Nanobody design against ribonuclease VapC

Target, bacterial ribonuclease VapC: MAIIADAGGVYGLLNRRDSAHAKLRAAVEQARDRIVIPAPVLGEIDYLLRARIGTQALLRFLSDVQIGAFNVEPLTTNDLERCSALMAKYSNLDLGLNNASVVAIAERLHSRRILTVDERDFRAVVPSSGKPFRLLPADDSPG

Starting nanobody, numbered sequentially along the chain: QVQLQESGGGLVQAGGSLRLSCAASGNISGLLYTGWYRQAPGKEREFVAAILWDGDTKYADSVKGRFTISRDNAKNTVYLQMNSLKPEDTAVYYCASDFRQYWGQGTQVTVSS

A model of the two together, with the target as the first chain:
């Protein structure tokens, strides 16, 4: 079962100085599955890595995509229709396309596991399965 | 923490073969992925090959068909079989894992013409 990642999850995993880094890394190691990034999320990852660490961090991330450590998933037209529906339904959260695309891809790939440090949106959204998301690393804490 | 240790480097004639080993230690027997990188004098470290936890492999174009990465999960060890070696393969070879957060100390490979 793939792990669907938002930008904050990827950024924290790649930035050793991030307060969530150790927990994110441990959750990924324990899960041992593909990390899937919806294509719209790449723009936010680009911004975060370049602005907060530097261009070399982005180049290293792209190298990781090339070796398959991350899988980039494009959105279909059906995914975009689902994103529109989610953003309309959850307008009170100001749900954006990046987070909507994480939900849509998770539903299409039949995954309930989200790599994120932003729990509020993904706790509030009810997936089409009716079962809540399992948020990594928060839900994977040992104690 | 995961510790990585390379071995198997040495001096070999062009056209020859070497097998590098990357032994992992720590509390995790299987790594998310393990990769081999190399650094020649005066050059930046470059990707050579990787094996993921599910067995998928990836190679740099310069080594495809000559190098083979494999894993022995019982020994917690990743191997790089290097065949048809060329002088341009001369470098220090490093293994690394988990988004290049864990690195070995390196092993020298020298290919004489």
């Amino acid at each position: 079962m793939a792990i669907i990642a938002d930008a904050g999850g990827v950024y924290g995993l790649l930035n050793r100085r991030d307060s969530a880094h150790a927990k994110l890394r441990a959750a990924v190691e324990q899960a041992r599955d593909r990390i899937v990034i919806p294509a719209p999320v790449l723009g936010e990852i680009d911004y975060l890595l370049r602005a907060r660490i530097g261009t070399q961090a982005l180049l290293r991330f792209l190298s990781d995509v090339q070796i398959g450590a991350f899988n980039v998933e494009p959105l279909t037209t059906n995914d975009l229709e689902r994103c529109s529906a989610l953003m309309a339904k959850y307008s009170n959260l100001d749900l954006g396309l990046n987070n909507a695309s994480v939900v849509a891809i998770a539903e299409r790939l039949h995954s309930r596991r989200i790599l994120t440090v932003d729990e509020r949106d993904f706790r509030a959204v009810v997936p089409s399965s009716g079962k809540p998301f399992r948020l990594l690393p928060a839900d994977d804490s040992p104690g | 923490q995961v510790q990585l240790q390379e071995s198997g480097g040495g001096l070999v004639q062009a056209g020859g073969s070497l097998r590098l080993s990357c032994a992992a230690s720590g509390n995790i027997s299987g790594l998310l992925y393990t990769g081999w990188y190399r650094q020649a004098p005066g050059k930046e470290r470059e990707f050579v090959a990787a094996i993921l936890w599910d067995g998928d492999t990836k190679y740099a174009d310069s080594v495809k068909g000559r190098f083979t990465i494999s894993r022995d999960n019982a020994k917690n060890t990743v191997y790089l079989q290097m065949n048809s070696l060329k002088p341009e393969d001369t470098a220090v070879y490093y293994c690394a894992s988990d988004f290049r957060q864990y690195w070995g100390q390196g092993t020298q490979v020298t290919v004489s013409s």

All structures and binding effects described here came from computation, and none was measured.

Step 1. The starting nanobody, the first template, received G30Y in CDR1, K58N in CDR2 and D98R in CDR3. G30 had grazed target R32, K58 had packed against target I67, and D98 had sat near the like-charged target E29. Together, the mutations produced a large loss in predicted binding and were dropped. No reliable pose emerged, so none could be singled out.

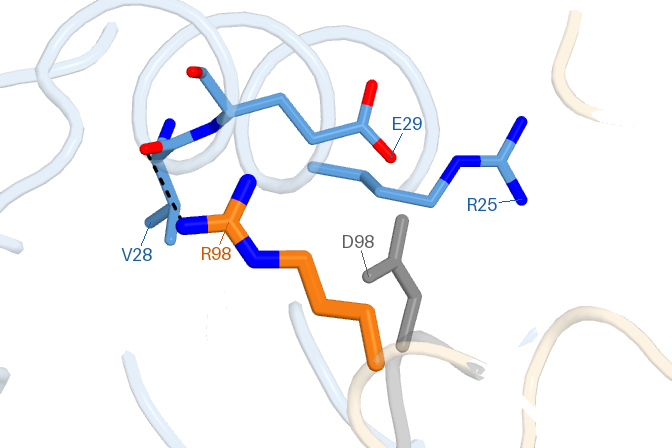
Binder D98R near target R25, V28 and E29, with the old side chain in gray, the new one in orange and target residues in blue. In every panel, a dashed line is a polar contact in that particular model; the text follows the consensus of the predictions, so the two can differ.

Step 2. I28T changed a CDR1 residue that had no stable contact with the target. The mutation was predicted to be affinity-reducing and was not kept. T28 made no stable contact either, and binder W53 actually gained contacts with target D33, I35 and A69, so the interface did not explain the decline.

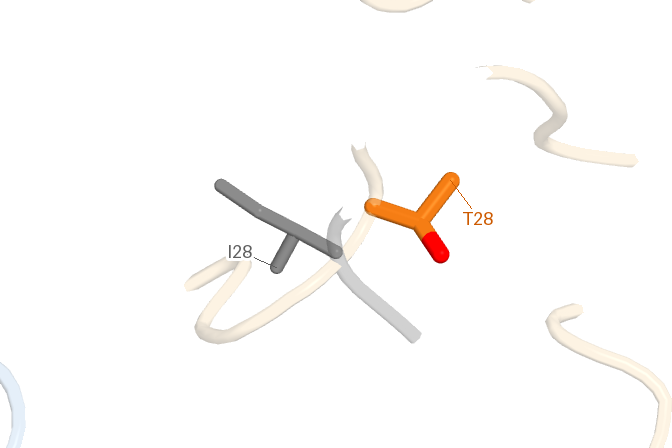
Binder I28T, with the old binder overlaid on the new pose and no target residue near enough to draw.

Step 3. L32Y replaced a CDR1 leucine that had rested against target V28. For this variant, predicted affinity improved, and it became the template. Y32 packed against target V28, I35 and A69 and hydrogen-bonded to the backbone of target D33. The longer side chain probably covered more of this hydrophobic patch while reaching a polar partner at its edge.

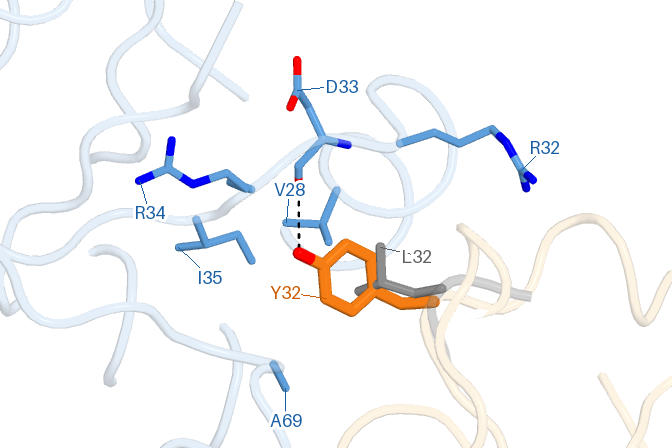
Binder L32Y among target V28, D33, I35 and A69.

Step 4. F99V shortened the CDR3 side chain that had packed against target L13, L14 and F70. After F99V, the binder was predicted to hold the target far more loosely than the template did, and F99 stayed. The complex could not be modelled with confidence. Valine was probably too short to fill the hydrophobic pocket that the ring had occupied.

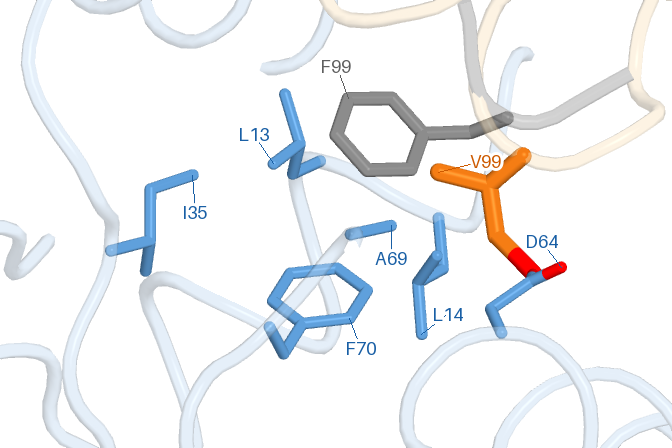
Binder F99V near target L13, L14 and F70.

Step 5. Y32R, L52Y and D98E were made together. Y32 had held target V28, D33, I35 and A69, L52 in CDR2 had packed against target G68, and D98 had lain against target E29. Introduced into the template, the set produced a loss in predicted binding and was discarded. The new arginine bonded to the backbone of target V28 and D33 but gave up I35 and A69. Y52 bonded to the backbone of target I67 and A69, E98 made only glancing contact, and binder Y33 lost its bond to target D64. The added hydrogen bonds may not have repaid the lost contacts, though no single mutation could be blamed.

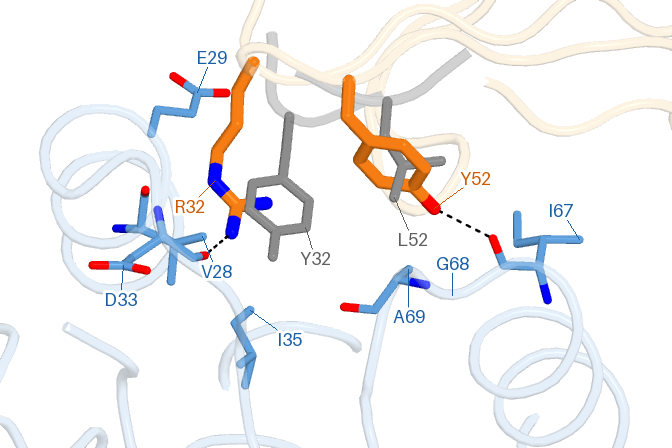
Binder Y32R and L52Y with target V28, E29, D33, I35, I67, G68 and A69.

Step 6. Y32F removed the hydroxyl from the tyrosine that had bonded to the backbone of target D33. It was predicted to be affinity-reducing, so Y32 remained. F32 still packed against target V28, I35 and A69, but the hydrogen bond was gone, as was one between binder Q101 and target H21. This suggested that the hydroxyl contributed something beyond the packing of the ring.

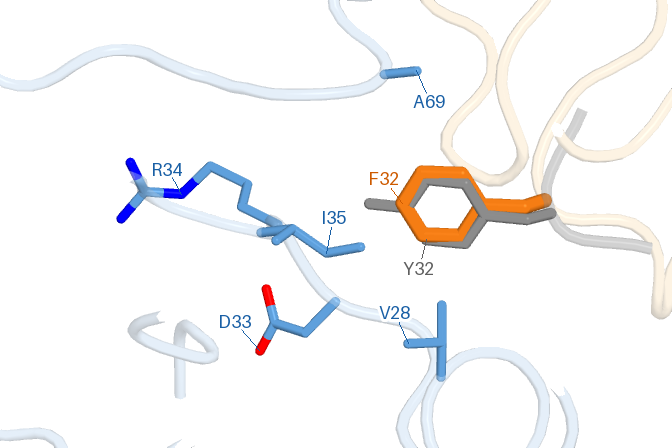
Binder Y32F beside target V28, D33, I35 and A69.

Step 7. G30R put a long, charged side chain on a CDR1 glycine that had only brushed target E29 and R32. For the G30R variant, predicted affinity held steady, and the template was unchanged. The arginine skimmed target E29, Q30 and R32 without forming a salt bridge, apparently too peripheral to matter.

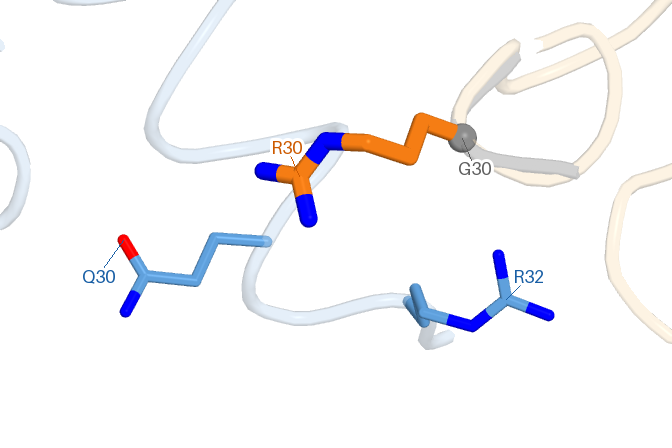
Binder G30R near target Q30 and R32.

Step 8. Y32I placed a branched aliphatic residue where the tyrosine had spanned target V28, D33, I35 and A69. After Y32I, the binder was predicted to grip more loosely than the template, and the mutation was dropped. I32 reached only target V28 and A69, and neighbouring binder Y33 lost its packing on target I67. Like the original leucine, isoleucine seemed to lack both the reach and the polar tip of tyrosine.

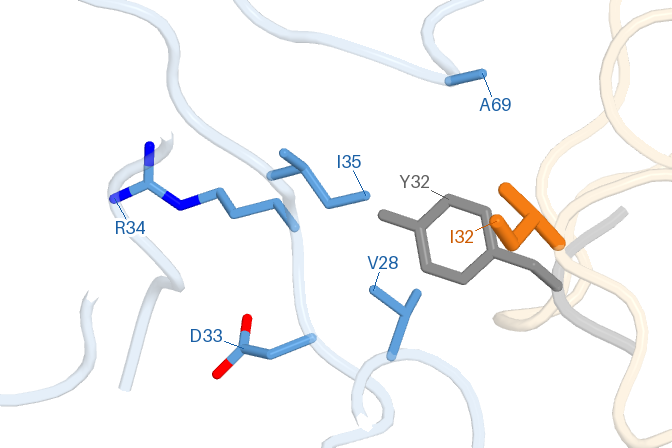
Binder Y32I with target V28, D33, I35 and A69.

Step 9. Y33N altered the CDR1 tyrosine that had hydrogen-bonded to target D64 and packed against target I67 and A69. Introduced into the template, it produced a loss in predicted binding and was not retained. N33 merely grazed target A69, and binder Y32 lost its packing there. Asparagine was probably too short to do either of the tyrosine's jobs, and a new salt bridge between binder D98 and target R25 did not compensate.

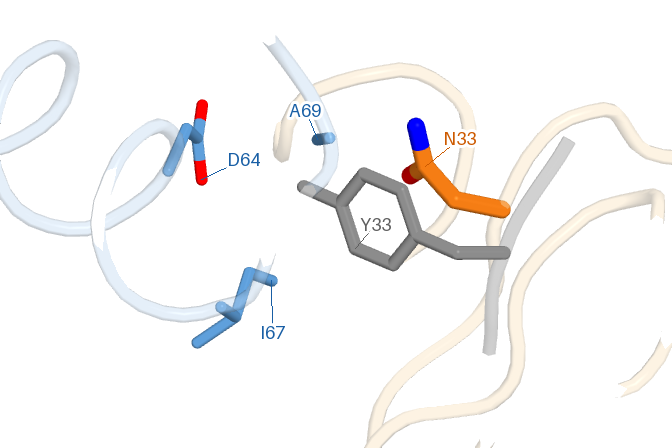
Binder Y33N near target D64, I67 and A69.

Step 10. S29R changed a CDR1 residue whose backbone had hydrogen-bonded to target R32. The mutation was predicted to be affinity-neutral and was not carried forward. R29 kept the same bond and added nothing, as might be expected for a contact made through the main chain.

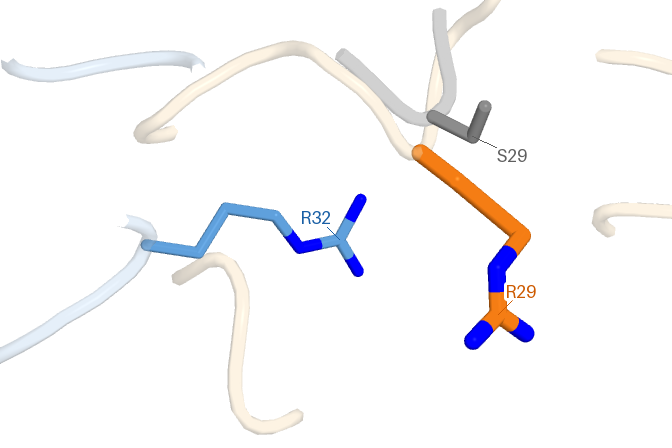
Binder S29R next to target R32.

Step 11. Y33R introduced a positive charge where the tyrosine had bonded to target D64 and lain against target I67 and A69. For this variant, predicted affinity declined sharply, and Y33 stayed. No dependable pose was found. Arginine could in principle pair with D64, but it was probably a poor substitute for the ring on the adjoining hydrophobic surface.

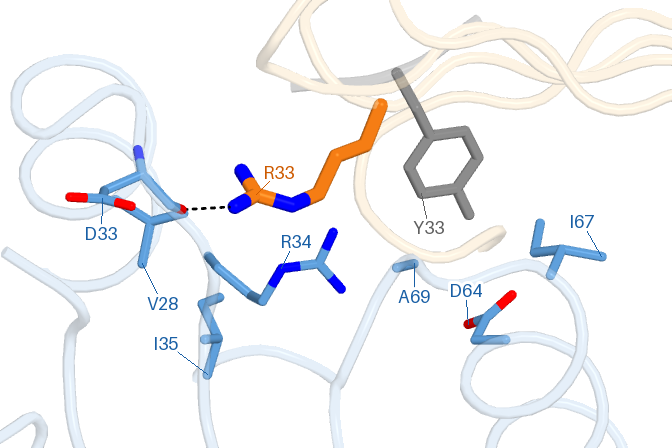
Binder Y33R in the vicinity of target D64, I67 and A69.

Step 12. S29Q, Y32H and F99L were combined. S29 had made its backbone bond to target R32, Y32 had held target V28, D33, I35 and A69, and F99 had packed against target L13, L14 and F70. After these mutations, the binder was predicted to hold on much more loosely than the template, which stayed in place. Q29 lost the backbone bond. H32 packed only on target I35 and bonded to the backbone of A69 instead of D33, while L99 kept the phenylalanine's partners. The bonds from binder Y33 to target D64 and binder Q101 to target H21 also disappeared. Several small losses may have added up, but their shares could not be separated.

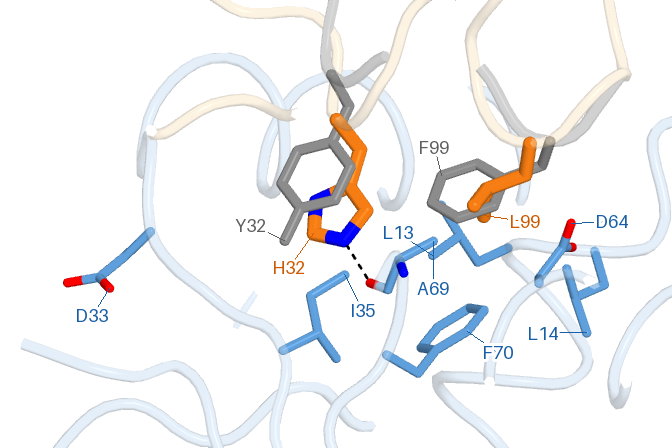
Binder F99L and Y32H with target L13, L14, D33, I35, A69 and F70.

Step 13. R100Q neutralized a CDR3 arginine that had formed a salt bridge with target D64. It had also packed against target R60 and bonded to its backbone, bringing two positive charges close together. Introduced into the template, R100Q produced a gain in predicted binding and was carried forward. Q100 kept both contacts with R60 and hydrogen-bonded to D64. Relief of the repulsion probably outweighed the lost salt bridge. Elsewhere, binder F99 gained packing on target I35, while binder L52 and Q101 lost some contacts.

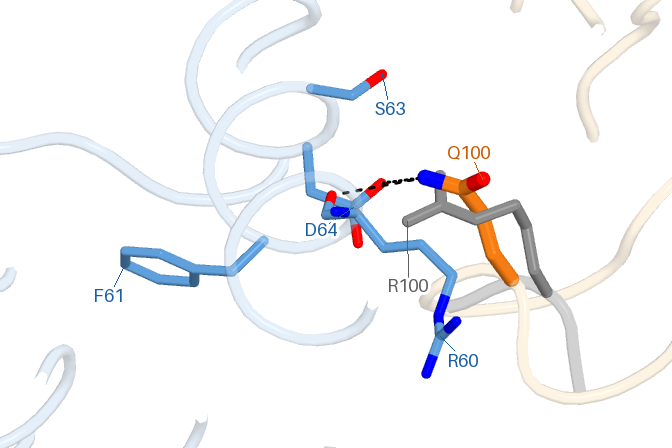
Binder R100Q beside target R60, S63 and D64.

Step 14. F99P replaced the ring that by then packed against target L13, L14, V28, I35 and F70. It was predicted to be strongly affinity-reducing and was discarded. As with valine, no trustworthy pose was obtained. Proline probably left the pocket unfilled and may also have distorted the CDR3 backbone.

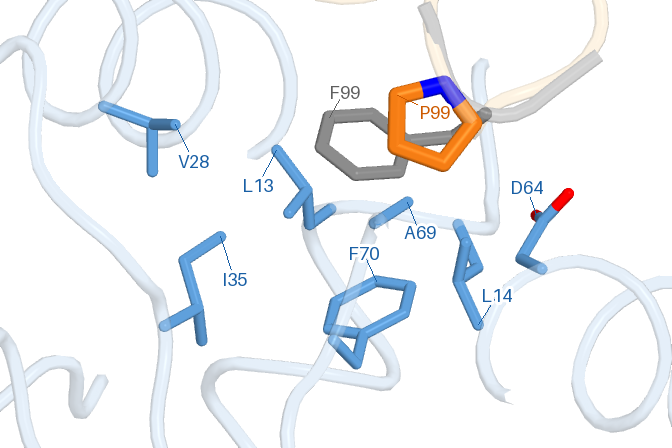
Binder F99P near target L13, L14, V28, I35 and F70.

Step 15. W53Y exchanged the CDR2 tryptophan that had lain against target R32 and D33. For the W53Y variant, predicted affinity improved, making it the new template. Y53 kept that packing, bonded to target R32 through its own backbone, and hydrogen-bonded to the backbone of target R34. The smaller ring and its hydroxyl appeared to suit this polar loop better.

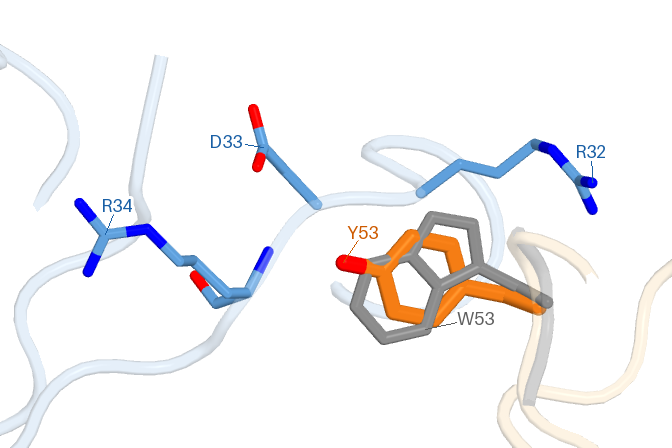
Binder W53Y along target R32, D33 and R34.

Step 16. L31F enlarged a CDR1 residue that had made only slight contact with target E29. After L31F, the binder was predicted to hold on about as tightly as the template, which remained unchanged. F31 likewise only brushed E29, so the ring apparently found no surface to cover.

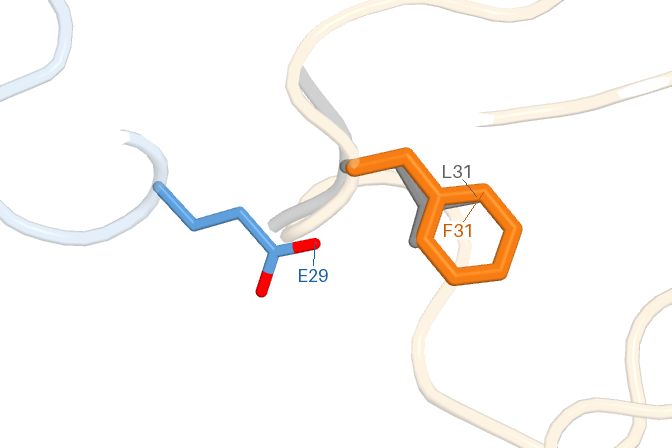
Binder L31F near target E29.

Step 17. I28T, L31F and L52F were introduced together. I28 had made no stable contact, L31 had brushed target E29, and L52 had touched only target G68. The combination produced a gain in predicted binding, and all three were kept. T28 still had no steady partner and F31 only grazed target R25 and E29, but F52 packed across target I67, G68 and A69. Binder S29 lost its bond to target R32. The broader packing at position 52 was a plausible explanation, since neither other mutation had helped alone, but L52F was never tested by itself.

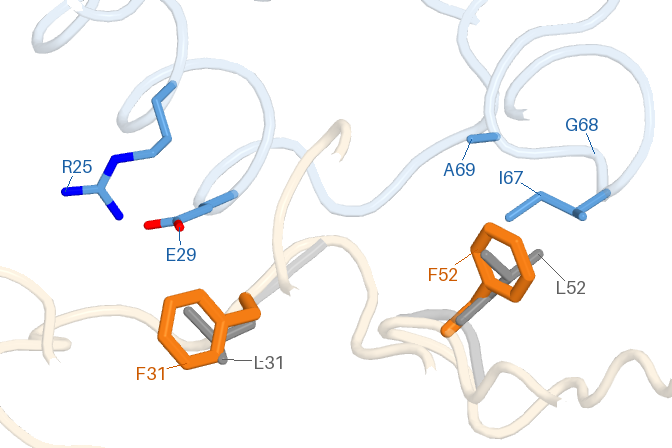
Binder L52F and L31F with target R25, E29, I67, G68 and A69.

The best design overall carried I28T, L31F, L32Y, L52F, W53Y and R100Q. Its interface was modelled with confidence, and it was predicted to bind far better than the starting nanobody.

Final sequence: QVQLQESGGGLVQAGGSLRLSCAASGNTSGFYYTGWYRQAPGKEREFVAAIFYDGDTKYADSVKGRFTISRDNAKNTVYLQMNSLKPEDTAVYYCASDFQQYWGQGTQVTVSS

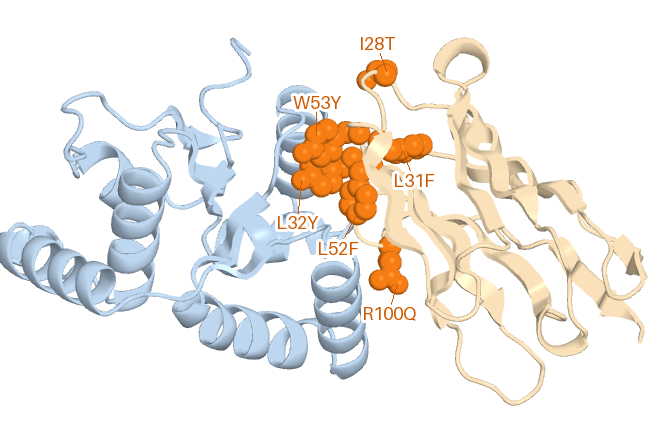
The whole final complex, with the target in pale blue, the binder in pale orange and side chains that differ from the start as orange spheres.

Against VapC, the predictions favored aromatic side chains on the hydrophobic surface, with hydrogen bonds at its edges. Binder position 99 needed a large hydrophobic residue, with phenylalanine packing against target L13, L14, V28, I35, A69 and F70. Tyrosine was preferred at binder position 32, covering target V28, I35 and A69 and bonding to the D33 backbone, and at position 33, joining target D64 to the I67 and A69 patch. Binder position 53 favored tyrosine along the target loop from R32 to R34, and position 100 favored neutral glutamine between target R60 and D64. Phenylalanine at binder position 52 fitted over target I67 to A69, on less direct evidence. Binder F47 and K58 on target I67, and Q101 and Y102 around target R16 and H21, completed the interface but were not varied individually.

The predictions argued against valine or proline at binder position 99, against replacing either tyrosine at 32 or 33, and against a positive charge beside target R60. Larger side chains at binder positions 29 to 31 offered no predicted benefit on their own.